Nanobody Changes on the Helix and Loop Face of a Bacterial Monooxygenase

The surface this binder covers is a stretch of helix running into a short loop, on an antibiotic biosynthesis monooxygenase from Alphaproteobacteria. The binder is a nanobody, a single antibody domain that reaches its target mostly through three loops, CDR1, CDR2 and CDR3.

Target sequence: MVFEIARLTIDPPRAAEFEAAVAQAESLFRADAGCTGFALQRVEEEAGGYQLVVGWTSIAAHNDVFRATQNFQDWRALAGPFFTEPPQVIHTSTVIGTVSIA

Starting nanobody: QVKLQESGGGLVQPGESLTLSCAVSVRIFGPDEMGWYRQAPGKQREMVASIEHFGITIYLDSVKGRFTVSRDNTKNTVKLQMNSLKPEDTAIYYCNAYLFTKRGFRNYWGQGTQVTVSS

Structure prediction before any mutation:
Amino acid sequence: MVFEIARLTIDPPRAAEFEAAVAQAESLFRADAGCTGFALQRVEEEAGGYQLVVGWTSIAAHNDVFRATQNFQDWRALAGPFFTEPPQVIHTSTVIGTVSIA
Amino acid sequence: QVKLQESGGGLVQPGESLTLSCAVSVRIFGPDEMGWYRQAPGKQREMVASIEHFGITIYLDSVKGRFTVSRDNTKNTVKLQMNSLKPEDTAIYYCNAYLFTKRGFRNYWGQGTQVTVSS
């Protein structure tokens, strides 16, 4: 199991609209069999900064399976208009401690 | 208005090769992701290959090692080299571009080009 960590940047006055779009997009991720959790976090130090955290069964479940689906394209259509720069994406595994998202 | 125009489709025998090309009507300045999707009769559209601005590529498992996506930023084109073609590769192939615009990132599609691999 891995976490997708996506740093997202939007124009701060559009924050409420963006958050509503991500809420609408949540089901697109959760419908995918490889998805194990979904969360959007606001970066407290940066107006318009967000971190999308998605649990995946593997990196391939995200990159090879989910990204090939219509749901991924629907996600890009919902959220893409808000981004002021491309998302920065890494994948992490928990080495020490416990992290759980649903 | 952004337009994507595919070319290079056609009818081939199993084991042969084709090169698809997609011309983008505007100069690409910023970060982007471009690629190819396909749709066979009675099936959902699926991603075949994508390439982002810095050259990182993603491929459908069934085409890995046979297909190669590339881009030429000076000509605003993306290409798909399809080698060792099989009847299962028969589909309409669509160019896709995810481009940064004044209104954020926007998703664009071509009209498609037919690839037929005879059995």

Residues are numbered sequentially along each chain as shown, not by an antibody scheme. On the target, the helical part offers Asn63, Asp64, Arg67, Gln73 and Arg76: polar, with two positive charges. Beyond Gly80 and Pro81 comes the loop, where Phe83 and Pro86 give a more nonpolar patch beside Thr84 and Glu85. The structures and binding effects discussed here all come from computation; none has been measured. Each mutant is compared with the baseline, meaning the best design so far, which at first is the starting nanobody.

1. The first mutant carries Pro31Gln + Glu33Lys + Ile58Arg + Tyr98Glu. In the baseline, Pro31 in CDR1 rests on the target's Pro86, Glu33 forms a salt bridge with Arg67, Ile58 in CDR2 lies against Asn63 and Arg67, and Tyr98 in CDR3 covers Arg76. With all four changes, the modelled interaction gets weaker, and the baseline stays. None of the new side chains has a reliable modelled position. Lys33 and Arg58 probably repel Arg67, though the four effects cannot be separated here.

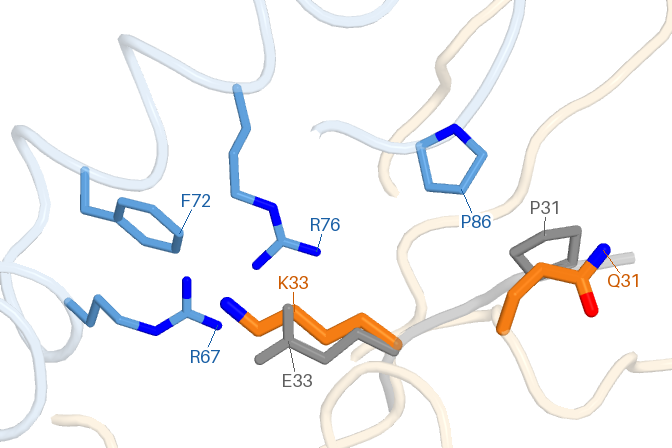
Pro31Gln and Glu33Lys, laid onto the earlier design's pose, near target residues Arg67, Phe72, Arg76 and Pro86; old side chains are gray, new ones orange and target residues blue. Dashes in these pictures mark polar contacts in a single prediction; the discussion ignores those that don't recur across predictions.

2. Next comes a single change, Tyr59Lys, in CDR2. Tyr59 only grazes the target's Asp64. The mutant is predicted to destabilize the complex, so the baseline is kept. The model cannot place Lys59 dependably. A lysine near an aspartate should be favorable on charge alone, so the contacts do not explain this loss.

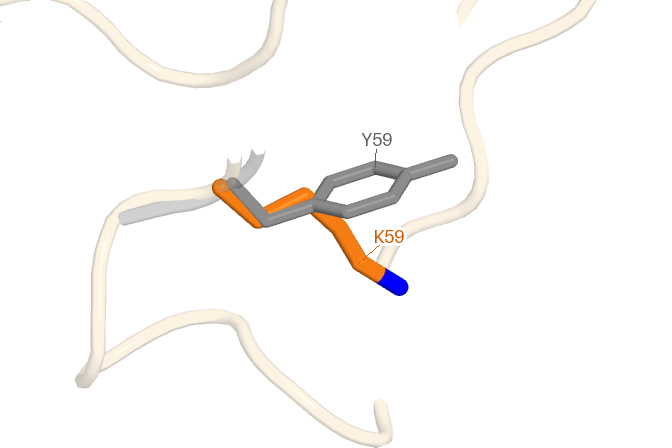
Tyr59Lys in close-up, with no target residue close enough to be drawn.

3. This mutant combines Tyr98Trp + Arg103Gln, both in CDR3. Tyr98 lies over the target's Arg76, while Arg103 brushes Pro81. Here too the modelled interaction gets weaker, and the baseline is unchanged. Neither new residue settles into a dependable pose. Tryptophan is aromatic like tyrosine but larger, and may fit poorly, although the change at 103 could also contribute.

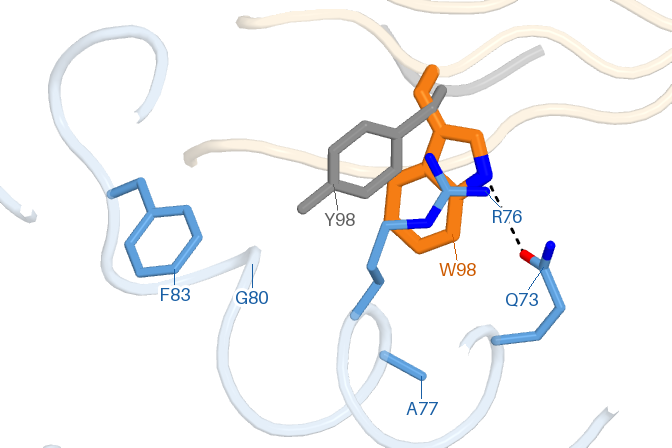
Tyr98Trp near target residues Gln73, Arg76, Ala77, Gly80 and Phe83.

4. Two tyrosines arrive together in Ile58Tyr + Phe100Tyr. Ile58 sits against the target's Asn63 and Arg67, and Phe100 in CDR3 touches Thr84. The pair is predicted to destabilize the complex, and the baseline carries on. No trustworthy contacts are modelled for either tyrosine. Each change adds a polar hydroxyl where a nonpolar side chain was, which may be the cost, but the pair cannot tell us which position matters.

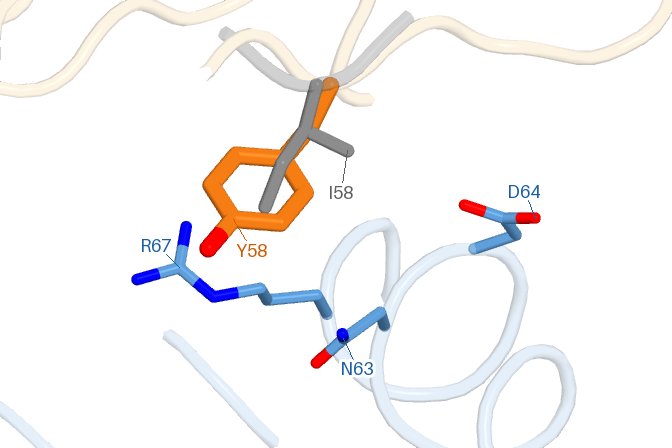
Ile58Tyr near target residues Asn63, Asp64 and Arg67.

5. Now Pro31Phe + Tyr98Trp, one change in CDR1 and one in CDR3. Pro31 rests on the target's Pro86, and Tyr98 on Arg76. Compared with the baseline, which remains in place, the modelled interaction gets weaker. Where Phe31 and Trp98 would sit is uncertain. Phenylalanine is a nonpolar partner for a proline, so the chemistry at 31 gives no obvious fault; the bulk of Trp98 is a possible cause.

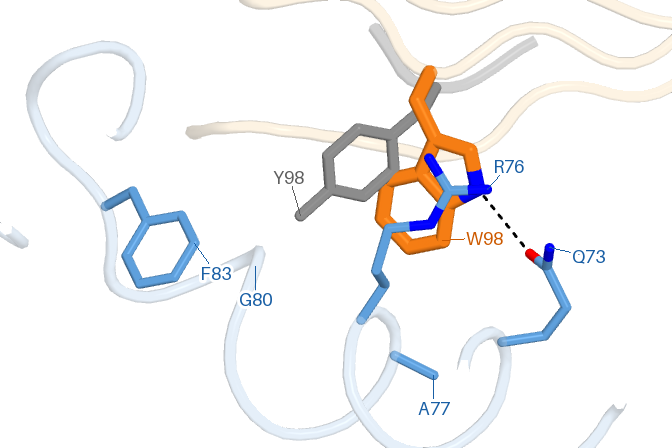
Tyr98Trp, from the mutant that also carries Pro31Phe, near target residues Gln73, Arg76, Ala77, Gly80 and Phe83.

6. Tyr98Glu stands alone in this mutant, replacing the ring that covers the target's Arg76 with an acid. On paper, glutamate could pair with that arginine. Yet the change is predicted to destabilize the complex, and the baseline holds. No secure position for Glu98 emerges. Since this is a single change, the loss belongs to it: opposite charge apparently does not make up for the missing aromatic surface.

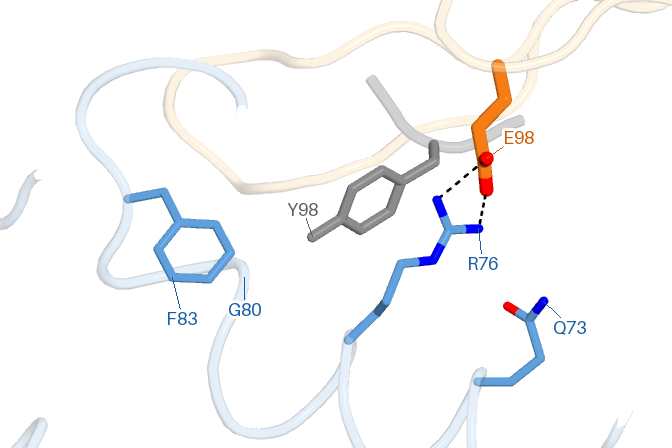
Tyr98Glu near target residues Gln73, Arg76, Gly80 and Phe83.

7. Four CDR3 changes come at once: Asn96Tyr + Tyr98Trp + Gly104Asn + Phe105Tyr. Asn96 skims the target's Gln73 and Arg76, Tyr98 covers Arg76, and Gly104 passes close to Gly80, Pro81 and Phe83. Phe105 shares a backbone-to-backbone hydrogen bond with Gly80 and lies against Gly80, Phe83, Glu85 and Pro86. The modelled interaction gets weaker, leaving the baseline as it was. The new loop has no well-defined contacts. Tyr105 brings a polar group toward a largely nonpolar patch, one possible reason among four changes.

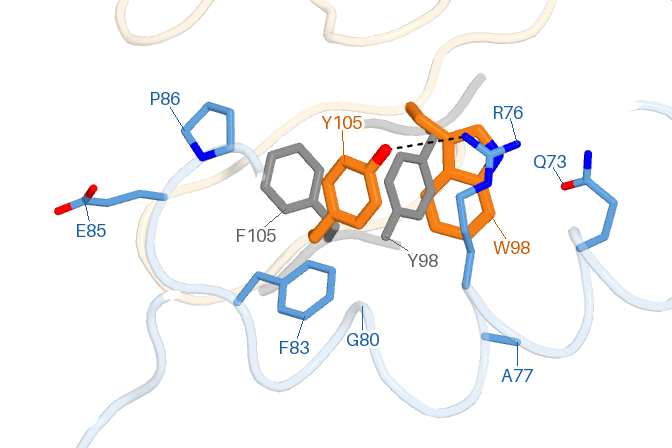
Tyr98Trp and Phe105Tyr near target residues Gln73, Arg76, Ala77, Gly80, Phe83, Glu85 and Pro86.

8. The next mutant joins Ile58Phe + Asn107Asp. Ile58 lies on the target's Asn63 and Arg67; Asn107, in CDR3, hydrogen-bonds to Gln73. This time the modelled interaction gets far stronger, and the mutant becomes the new baseline. Phe58 keeps the same two neighbors, while Asp107 forms a salt bridge with Arg76. In the framework, Gln44 now touches Gln70 and Arg45 hydrogen-bonds to Gln73, partly through its backbone, while Tyr37 loses its hydrogen bond to Gln73. The new charge pair at 107 is a likely contributor, but the two changes are not separated.

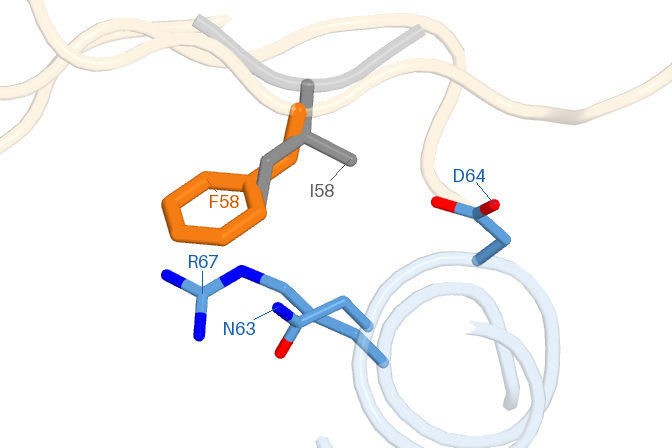
Ile58Phe near target residues Asn63, Asp64 and Arg67.

9. Asp107Met puts a single change on the new baseline, at the residue paired with the target's Arg76. It is predicted to destabilize the complex severely, so Asp107 stays. Met107 has no convincing modelled placement. Methionine carries no charge and cannot form the salt bridge, which is the simplest reading of the loss.

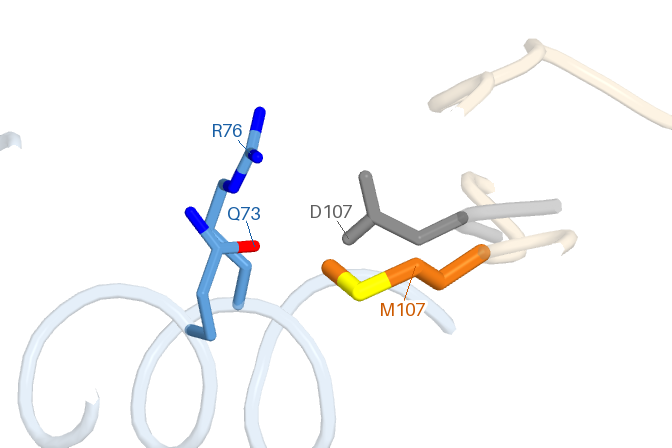
Asp107Met near target residues Gln73 and Arg76.

10. Here the changes are Asp32His + Glu33Lys + Phe105Asn + Asp107Glu. Asp32 in CDR1 touches the target's Pro86, and Glu33 now bridges to both Arg67 and Arg76. Phe105 holds its backbone bond to Gly80 and its place on the loop, and Asp107 pairs with Arg76. The modelled interaction gets far weaker, and the baseline survives. All four new side chains lack a dependable pose. Lys33 likely repels the two arginines its predecessor attracted, but the share of each change is unknown.

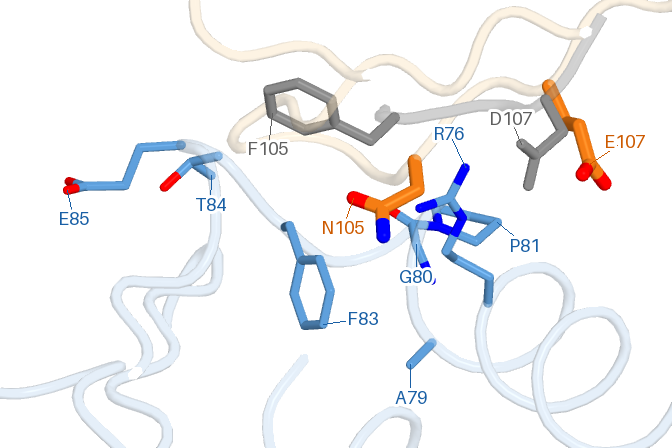
Phe105Asn and Asp107Glu, laid onto the earlier design's pose, near target residues Arg76, Ala79, Gly80, Pro81, Phe83, Thr84 and Glu85.

11. Thr101Arg changes one CDR3 residue that has no lasting contact with the target. The mutant is predicted to stabilize the complex by a large margin, and it becomes the baseline. Arg101 itself still makes no steady contact. Nearby, the binder's Arg103 gains a salt bridge with the target's Asp11, while Phe105 gives up its packing against Gly80. The effect therefore seems indirect, and the contacts do not fully account for its size.

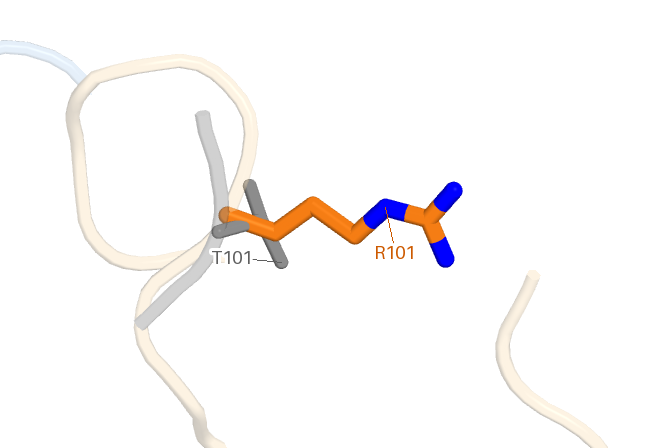
Thr101Arg in close-up, with no target residue close enough to be drawn.

12. Two phenylalanines come in with Asp32Phe + Tyr98Phe. Asp32 touches the target's Pro86, and Tyr98 covers Arg76. The modelled interaction gets far weaker, so neither change is kept. Both rings are left without a firm position. That is puzzling, since a nonpolar ring should suit a proline and Phe98 remains aromatic; the contacts offer no explanation.

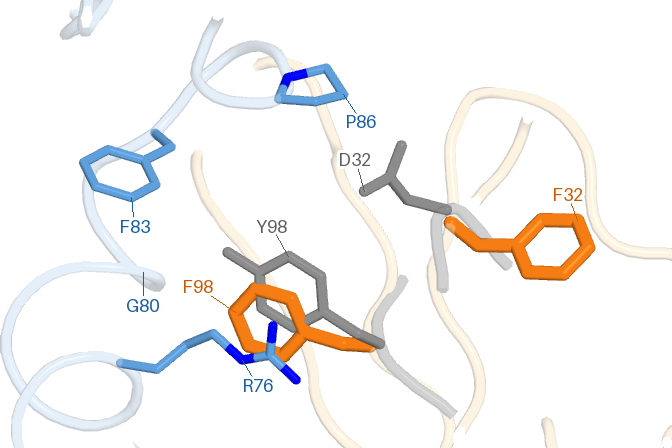
Asp32Phe and Tyr98Phe, laid onto the earlier design's pose, near target residues Arg76, Gly80, Phe83 and Pro86.

13. Ser50Asn + Asp107Gln pairs a CDR2 change with one in CDR3. Ser50 just reaches the target's Arg67, and Asp107 is the salt-bridge partner of Arg76. Together they are predicted to destabilize the complex strongly, and the baseline is retained. Neither replacement is placed with confidence. Glutamine is polar but uncharged, so the lost charge pair is a plausible cause, with Asn50 not excluded.

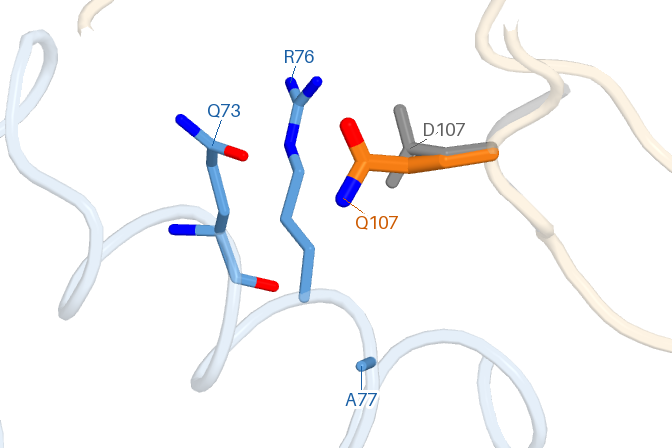
Asp107Gln near target residues Gln73, Arg76 and Ala77.

14. This mutant holds Phe58Leu + Tyr59Leu + Phe105Tyr + Asp107Asn. Phe58 lies on the target's Asn63 and Arg67, Tyr59 grazes Asp64, Phe105 covers Phe83, Glu85 and Pro86 while bonding to Gly80 through its backbone, and Asp107 pairs with Arg76. The modelled interaction gets much weaker; the baseline does not move. The model finds no stable arrangement for the four replacements. Asn107 lacks the negative charge facing Arg76, a probable part of the damage.

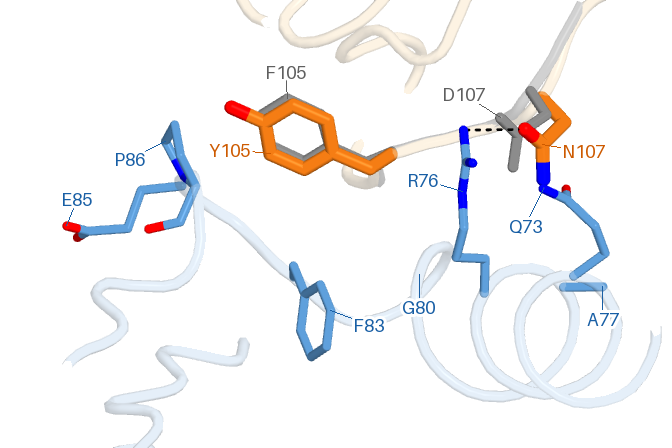
Phe105Tyr and Asp107Asn near target residues Gln73, Arg76, Ala77, Gly80, Phe83, Glu85 and Pro86.

15. Asp32Phe + His53Leu + Tyr98Phe + Arg103Gly brings back the two phenylalanines with two further changes. Asp32 touches the target's Pro86, His53 in CDR2 has no steady contact, Tyr98 covers Arg76, and Arg103 pairs with Asp11. The mutant is predicted to stabilize the complex, and it becomes the baseline. Phe32 stays on Pro86 and Phe98 on Arg76. Leu53 still touches nothing steadily, Gly103 only skirts Pro81 and Phe83, and Met47 no longer touches Arg67. Since the phenylalanines fail without Leu53 and Gly103, at least one of those two seems to matter, for reasons the contacts do not show.

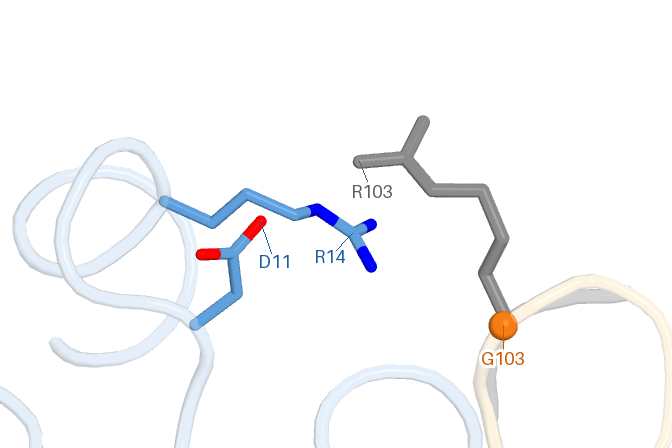
Arg103Gly near target residues Asp11 and Arg14.

16. Last, Phe58Leu + Gly103Phe + Phe105Tyr + Asp107Glu. Phe58 lies on the target's Asn63 and Arg67, Gly103 passes near Pro81 and Phe83, Phe105 covers the loop, and Asp107 bridges to Arg76. The combination is predicted to destabilize the complex badly, and the baseline stands. No replacement has a trustworthy pose. Glu107 keeps the negative charge, so charge loss cannot be the reason; the bulk of Phe103 may be, but the changes are not separated.

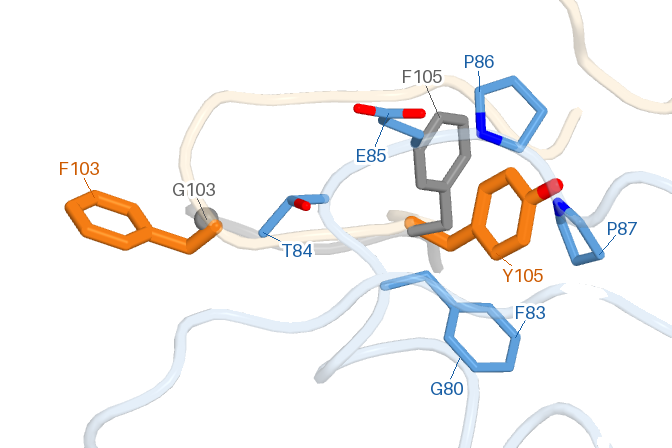
Gly103Phe and Phe105Tyr near target residues Gly80, Phe83, Thr84, Glu85, Pro86 and Pro87.

The best design overall is therefore mutant 15, predicted to bind far more strongly than the starting nanobody.

Final sequence: QVKLQESGGGLVQPGESLTLSCAVSVRIFGPFEMGWYRQAPGKQREMVASIELFGITFYLDSVKGRFTVSRDNTKNTVKLQMNSLKPEDTAIYYCNAFLFRKGGFRDYWGQGTQVTVSS

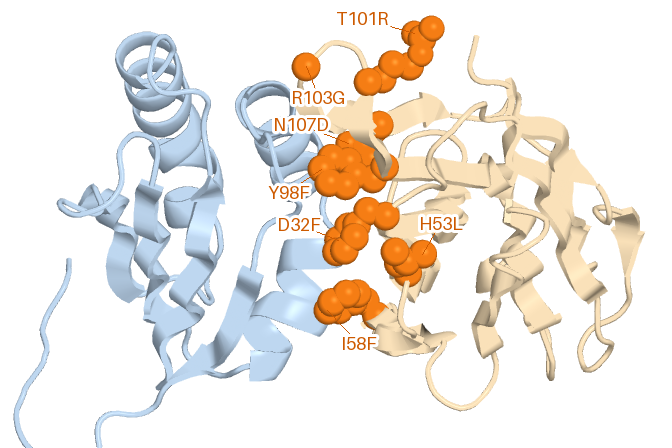
The whole final complex, with the target in pale blue, the binder in pale orange, and the side chains that differ from the start as orange spheres.

So what does this target want from a binder? The predictions favor acids facing its arginines: Glu33 toward Arg67 and Arg76, and Asp107 toward Arg76. Methionine at 107 fails on its own; glutamine, asparagine and even glutamate appear only in failing combinations, as does lysine at 33. Over Arg76, position 98 favors a tyrosine or phenylalanine ring. Glutamate there fails alone, and tryptophan appears only in losing mixtures.

At 58, phenylalanine against Asn63 and Arg67 belongs to the best design, while arginine, tyrosine and leucine occur only in weaker combinations. Phe105 suits the Phe83 to Pro86 loop; tyrosine or asparagine there is best avoided, though neither is tested alone. Phe32 suits Pro86 only in the company of Leu53 and Gly103, so it should not be moved by itself. Tyr59 is worth keeping, since lysine there is predicted to cost binding. Arg101 helps without touching the target, a reminder that contacts do not tell the whole story. The framework adds Lys64 paired with Asp64, and Arg45 bonded to Gln73. One untested weak point remains: the binder's Asp61 sits near the target's Asp64, like charge beside like.